Designing a minibinder against a barstar domain

A loop tyrosine is the landmark of the site on this target, a bacterial protein containing a barstar (barnase inhibitor) domain. Its loop also carries an arginine and leads into a helix bearing two aspartates. All structures and binding effects described here are computed predictions, not experimental findings.

Target sequence: MPQGPDLPVLVVDGSRFDDLAGFAREVSRLLDGYTWRGNLDALNDVLRGGYGTPPGGFVLRWLHSERSRDALGHAETAHRLERLLPAVDPSGRAAFVARLDAARRGEGPTLFDEIVALVREHGPGGGEAADGVVLELV

Starting binder, 70 residues: PESFRYRAIKRSDELLKKAEKGELTPEEVEEMKELVEILKKLKKDGPKEPNRGIIKGLLEGMKEFLEKYN

In the starting design, helix 1 of the binder presents Asp13, Leu16, Lys17 and Glu20 to the target loop containing Tyr34, Thr35 and Arg37. In helix 3, the backbone of binder residues 52 to 54 hydrogen-bonds to target Asp45, while charged side chains further along pair with target Asp41, Arg80 and Arg83. Every replacement is in the binder, and each mutant is made from the best design so far and compared with it.

Mutant 1. From what the model says, Asp13Val, Gly53Glu and Ile54Ser together likely diminish binding greatly. Binder Asp13 originally hydrogen-bonds to the backbone of target Thr35, and binder Ile54 rests against target Tyr34, Ala42, Asp45 and Tyr51. The mutant cannot be placed reliably. Losing nonpolar surface and putting an acid near target Asp45 are both plausible costs.

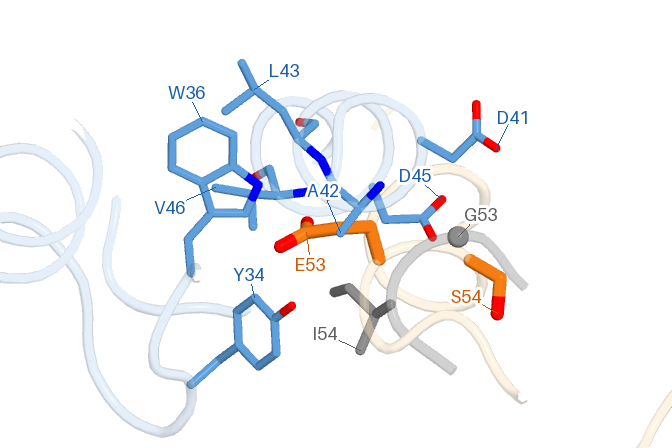
Ile54Ser and Gly53Glu are overlaid on the earlier pose, with old side chains gray, new ones orange, and target residues including Tyr34, Ala42 and Asp45 blue. Only one of the repeated predictions is pictured each time, with dashes for its possible hydrogen bonds; some don't hold up in repeat predictions, and the text doesn't count them.

Mutant 2. The predicted effect of Leu16His, Ile54Leu and Lys56Gln on target engagement is a large reduction. Binder His16 adds a hydrogen bond to target Arg37, but binder Glu20 stops packing there. Binder Gln56 gives up the salt bridge to target Asp41 and only grazes target Asn39. Leucine keeps all of isoleucine's partners, though its different branching may fit them less well. The contacts single out no cause.

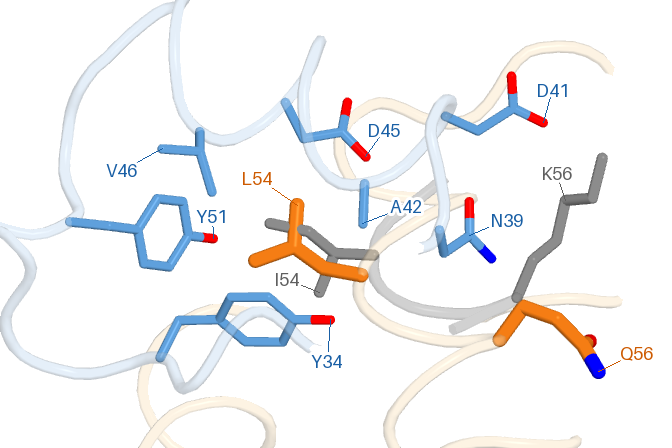
Ile54Leu and Lys56Gln appear with target Tyr34, Asn39, Asp41, Asp45 and Tyr51.

Mutant 3. The variant with Lys17Phe, Ile54Met and Leu58Phe is predicted to be strongly affinity-lowering. Binder Lys17 originally lies against target Thr35, while binder Ile54 and Leu58 share target Tyr34. No dependable arrangement emerges for the mutant. A longer side chain and a new ring may crowd that tyrosine, even though both are nonpolar.

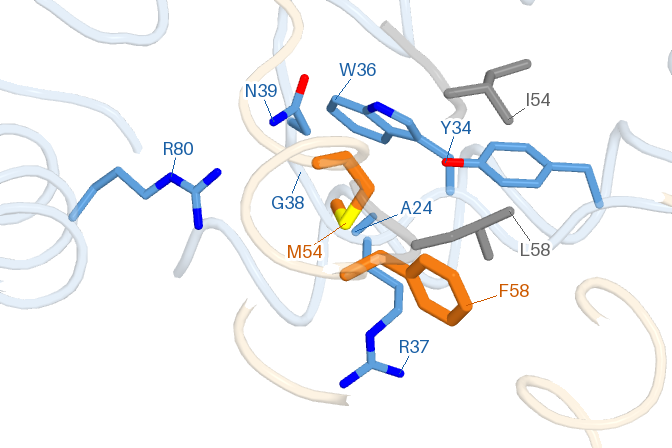
Ile54Met and Leu58Phe are overlaid on the earlier pose beside target Tyr34, Trp36 and Asn39.

Mutant 4. According to the model, Arg52Glu, Ile54Gln and Glu64Pro likely weaken binding severely. The complex is too uncertain to read, but chemistry suggests several liabilities. Glutamate brings negative charge near target Asp45, and glutamine makes a nonpolar contact polar. Proline removes the acid that pairs with target Arg83 and may distort helix 3.

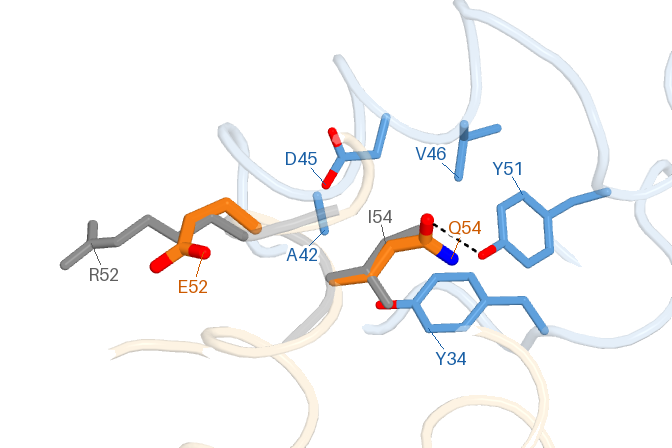
Ile54Gln and Arg52Glu are shown with target Tyr34, Ala42, Asp45 and Tyr51.

Mutant 5. With Gly53Ser, Ile54Ser and Glu60Ala, modelled engagement falls far below that of the best design so far. The binder has no trustworthy placement. Serine offers little of the packing surface of binder Ile54, and alanine cannot keep the salt bridge to target Arg80. Ile54Ser also appears in mutant 1, but neither mutant isolates it.

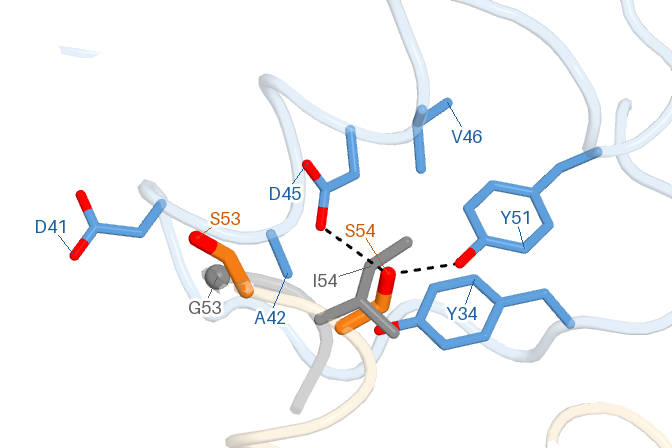
Ile54Ser and Gly53Ser appear with target Tyr34, Asp41, Ala42 and Asp45.

Mutant 6. The combination of Asp13Thr, Lys56Arg and Glu60Gln is computed to lower affinity sharply. Binder Thr13 still touches target Tyr34 and Thr35 but lacks the hydrogen bond to the latter's backbone. Binder Arg56 keeps the salt bridge to target Asp41, and both it and the binder's Gly53 backbone gain hydrogen bonds to target Asn39. Meanwhile, the salt bridges to target Arg80 and Arg83 disappear, as does binder Glu20's packing against target Arg37. New hydrogen bonds need not offset losses elsewhere.

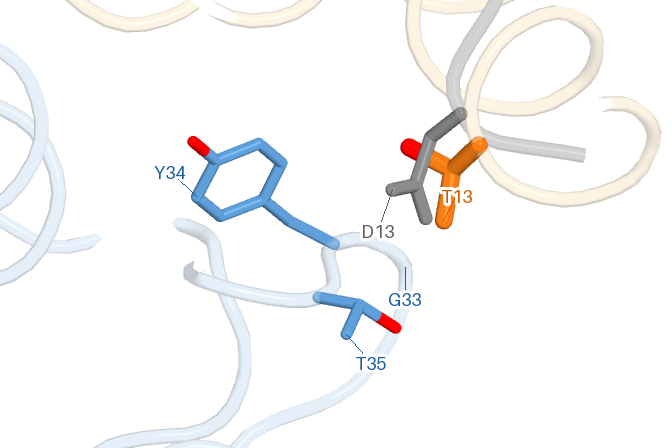
Asp13Thr is shown beside target Gly33, Tyr34 and Thr35.

Mutant 7. From what the model says, Asp13Tyr likely diminishes binding greatly. Here a single replacement is responsible, although its new contacts cannot be established. A bulky ring probably cannot reproduce the short hydrogen bond between aspartate and the backbone of target Thr35.

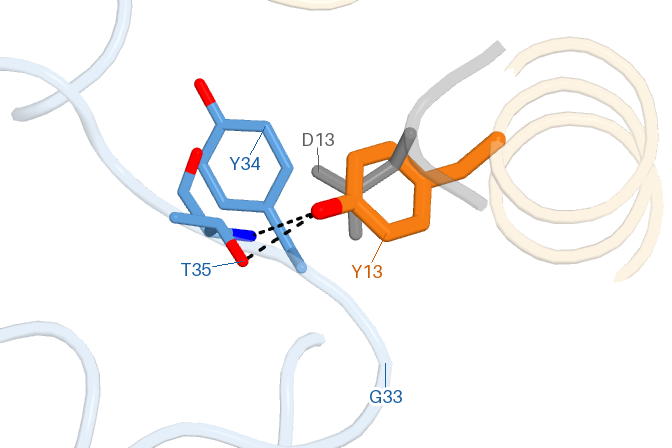
Asp13Tyr appears with target Gly33, Tyr34 and Thr35.

Mutant 8. The expected effect of Glu20Ile, Gly53Lys and Ile54Tyr on engagement is a steep drop. The model finds no convincing complex. Isoleucine cannot form binder Glu20's salt bridge with target Arg37. Lysine might seem suited to the target's acidic helix, but it and tyrosine add bulk where the binder backbone approaches target Asp45, which may outweigh any attraction.

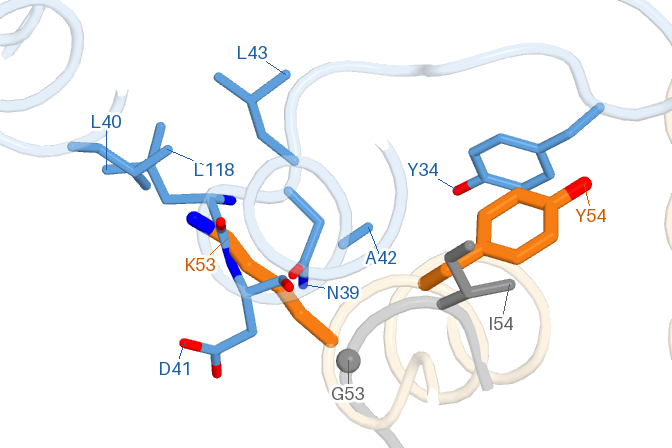
Ile54Tyr and Gly53Lys are overlaid on the earlier pose near target Tyr34, Asn39, Asp41 and Ala42.

Mutant 9. The variant carrying Lys10Tyr, Asp13Trp and Arg52His is predicted to lose much of its affinity. Beforehand, binder Lys10 has no consistent partner, and binder Arg52 reaches target Asp45 through its backbone. The mutant's position is unresolved. By analogy with mutant 7, the large ring at binder position 13 is a reasonable suspect.

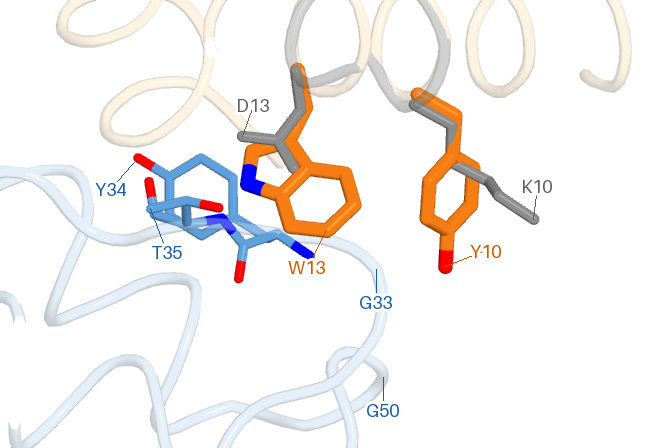
Asp13Trp and Lys10Tyr are overlaid on the earlier pose with target Gly33, Tyr34, Thr35 and Gly50.

Mutant 10. According to the model, Gly53Pro likely weakens binding by a wide margin. Proline packs against target Asp41, Ala42 and Asp45, but it has no backbone amide hydrogen, so glycine's hydrogen bond to that last residue is lost. Also gone are binder Arg52's backbone bond to target Asp45, binder Lys56's salt bridge and binder Glu20's packing. Binder Lys10 now touches target Gly33. The added packing seems a poor substitute for the original polar contacts.

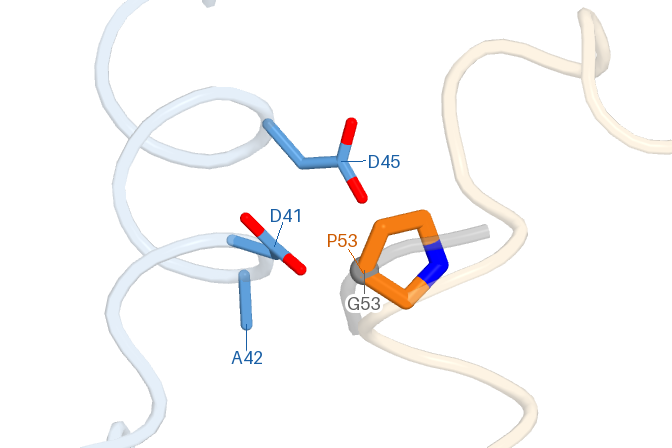
Gly53Pro is shown with target Asp41, Ala42 and Asp45.

Mutant 11. With Ile54Val, predicted engagement is comparable to that of the best design so far. Valine retains the contacts with target Tyr34, Ala42, Asp45 and Tyr51, including the backbone hydrogen bond. Like isoleucine, and unlike leucine, it branches at the first side-chain carbon, so that compact shape may be what suits this patch. The replacement is not carried forward.

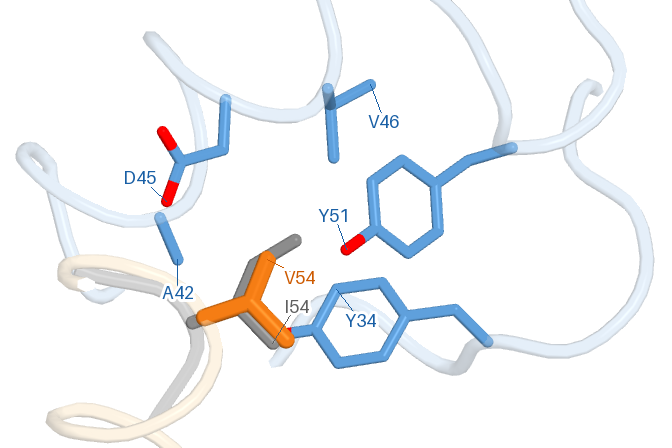
Ile54Val appears among target Tyr34, Ala42, Asp45, Val46 and Tyr51.

Mutant 12. The combination of Leu16His, Asn51Trp and Glu64Gln is modelled as strongly affinity-lowering. Binder Asn51, in the loop before helix 3, originally touches and hydrogen-bonds to target Tyr51, while the other two positions meet target Arg37 and Arg83. Tryptophan may be too large here, but without a reliable complex the three effects cannot be separated.

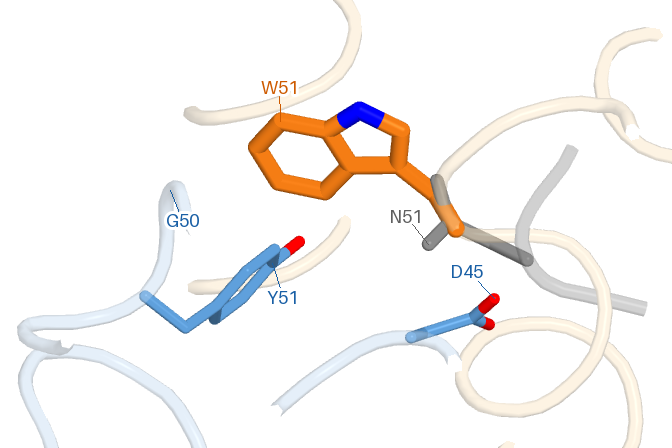
Asn51Trp is shown beside target Asp45, Gly50 and Tyr51.

Mutant 13. From what the model says, Lys17Phe, Asn51Glu and Lys56Gln together likely leave binding about the same. Binder Phe17 only brushes target Thr35 and Arg37, binder Glu51 touches target Tyr51 without a hydrogen bond, and binder Gln56 has no lasting partner. The lost bonds therefore look dispensable, which shifts suspicion in mutants 2 and 3 toward their other replacements. The starting design remains the best design so far.

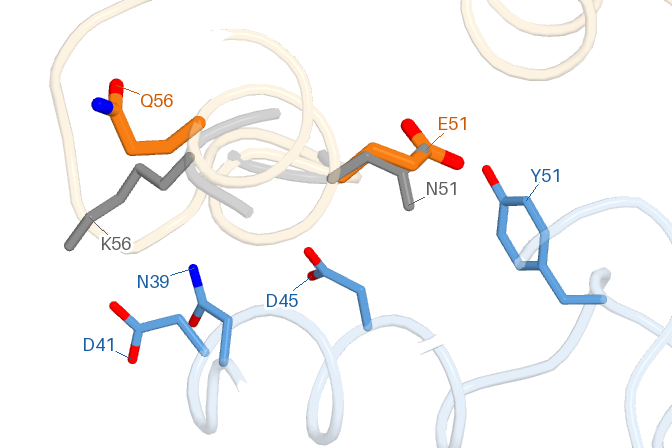
Asn51Glu and Lys56Gln appear with target Asn39, Asp41, Asp45 and Tyr51.

Mutant 14. The computed effect of Asp13Thr alone on engagement is a large reduction. This complex is uncertain, but in mutant 6 threonine misses the hydrogen bond to the backbone of target Thr35. Being small and polar is apparently insufficient at binder position 13, where the reach and direction of the hydrogen-bonding group probably matter too.

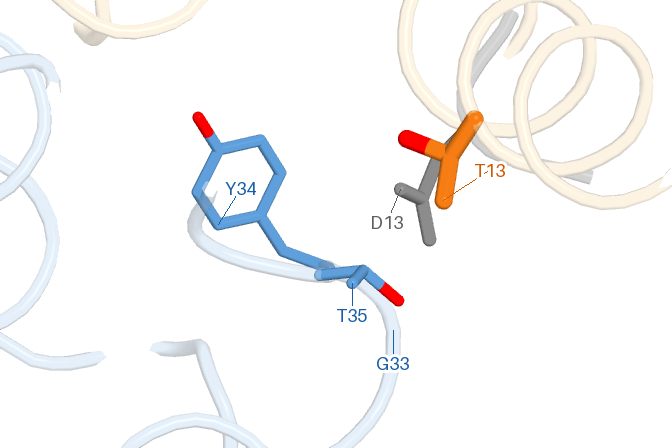
Asp13Thr is drawn with target Gly33, Tyr34 and Thr35.

Mutant 15. Variant Arg52Gln is predicted to be affinity-enhancing. Binder Arg52 makes a backbone hydrogen bond to target Asp45, whereas glutamine makes only a glancing contact there, so these contacts do not explain the gain. The result does suggest that losing this particular bond is not the main cost in mutant 10. Arg52Gln is carried forward in the new best design so far.

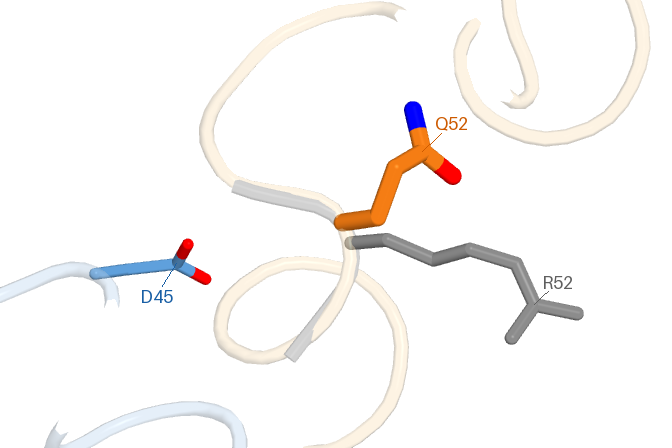
Arg52Gln is shown beside target Asp45.

Mutant 16. According to the model, Asp13Tyr, now added to Arg52Gln, likely diminishes binding greatly. In this background, binder Asp13 has its earlier contacts plus another hydrogen bond to target Thr35 and a salt bridge with target Arg37. Tyrosine again leaves the binder without a credible placement, reinforcing the inference that a ring does not fit here.

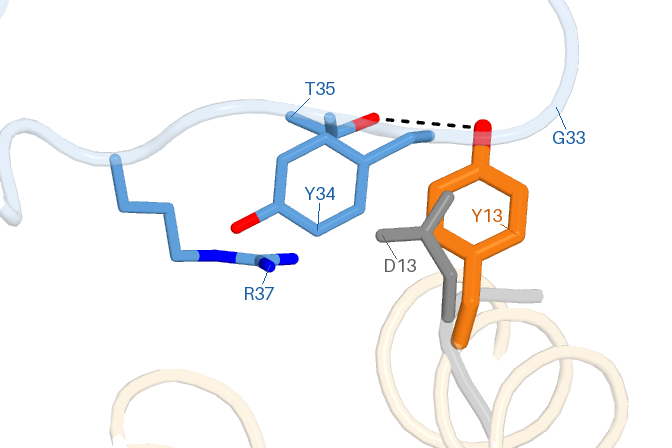
Asp13Tyr appears with target Gly33, Tyr34, Thr35 and Arg37.

Mutant 17. With Asp13Asn, Lys17Arg and Gly57Glu, predicted engagement improves on the best design so far. Binder Asn13 keeps the bond to the backbone of target Thr35, though not its other contacts with that residue, and meets target Arg37 through a hydrogen bond instead of a salt bridge. Binder Arg17 adds a hydrogen bond to target Thr35. Where binder Gly57 scarcely reaches target Asn39, glutamate lies against target Trp36, Arg37, Asn39 and Ala42. It also hydrogen-bonds to target Tyr34 and the backbone of target Arg37, Gly38 and Asn39. Consecutive backbone amides can cradle a carboxylate, a plausible source of the gain, although no mutant isolates it. All three replacements are carried forward.

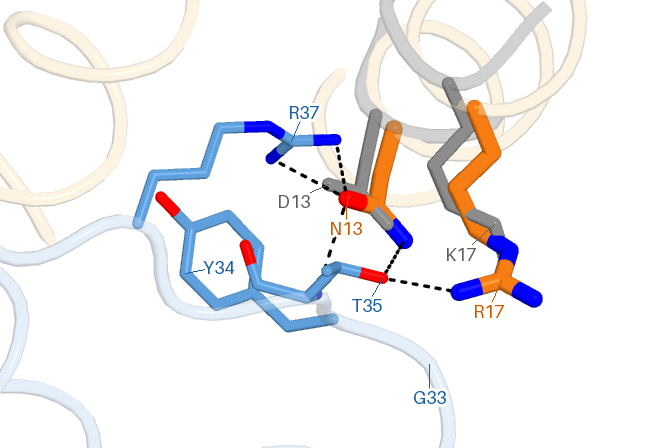
Asp13Asn and Lys17Arg are shown with target Gly33, Tyr34, Thr35 and Arg37.

Mutant 18. The variant with Glu20Val, Gly53Leu and Ile54Met is expected to have far lower affinity. No clear binding arrangement is found. Valine removes the charge that pairs with target Arg37, while leucine and methionine may push the binder backbone away from target Asp45. None of these replacements is kept.

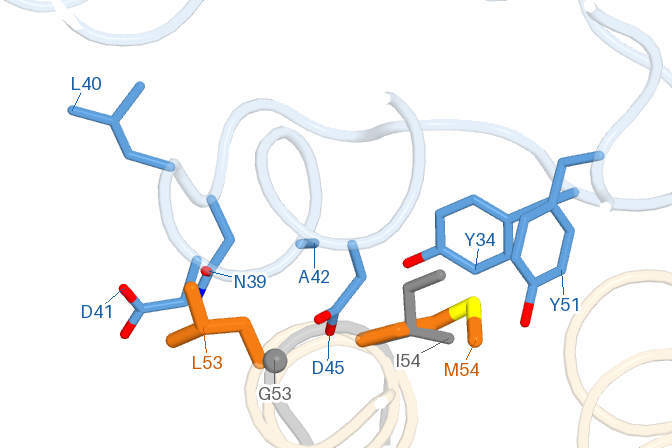
Ile54Met and Gly53Leu are overlaid on the earlier pose near target Tyr34, Asp41, Ala42, Asp45 and Tyr51.

The best design overall is mutant 17, which carries Asp13Asn, Lys17Arg, Arg52Gln and Gly57Glu. It is predicted to bind far better than the starting design, and its interface is modelled with confidence.

Final sequence: PESFRYRAIKRSNELLRKAEKGELTPEEVEEMKELVEILKKLKKDGPKEPNQGIIKELLEGMKEFLEKYN

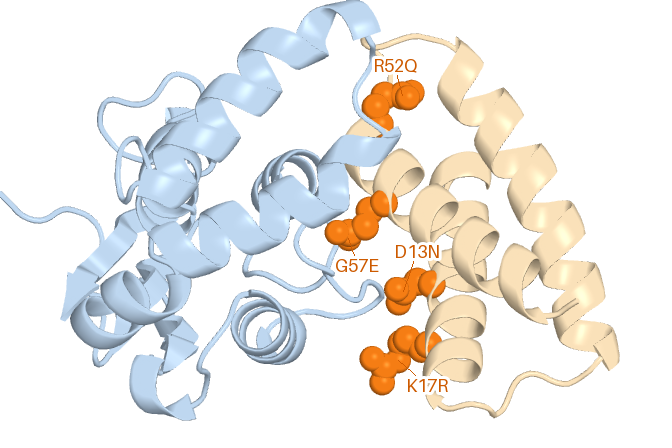
The whole final complex shows the target in pale blue and the binder in pale orange, with side chains that differ from the start as orange spheres.

Against this target, the predictions favor a binder that surrounds target Tyr34 and hydrogen-bonds to the backbone of its loop. At binder position 13 they favor aspartate or asparagine, both of which reach the backbone of target Thr35. They also favor glutamate at binder position 57, facing the backbone of target Arg37 to Asn39, and arginine at 17, although these two are tested only together with Asp13Asn. Glutamine is preferred to arginine at binder position 52 for reasons that remain unclear.

Opposite the target helix, the predictions favor glycine at binder position 53, with its backbone free to bond to target Asp45, and isoleucine or valine at 54, packed among target Tyr34, Ala42 and Tyr51. Around this core in the final model, binder Leu58 touches target Tyr34, binder Leu16 and Glu20 hold target Arg37, and binder Tyr6 and Asn51 meet target Tyr51. None of these supporting positions is tested alone. The starting salt bridges to target Asp41, Arg80 and Arg83 are absent from the final interface and appear less important.

The clearest things to avoid, according to the predictions, are tyrosine or threonine at binder position 13 and proline at 53. Other side chains at binder position 53, and polar, aromatic or differently shaped ones at 54, also look unfavorable, though that evidence comes only from mutants with several replacements.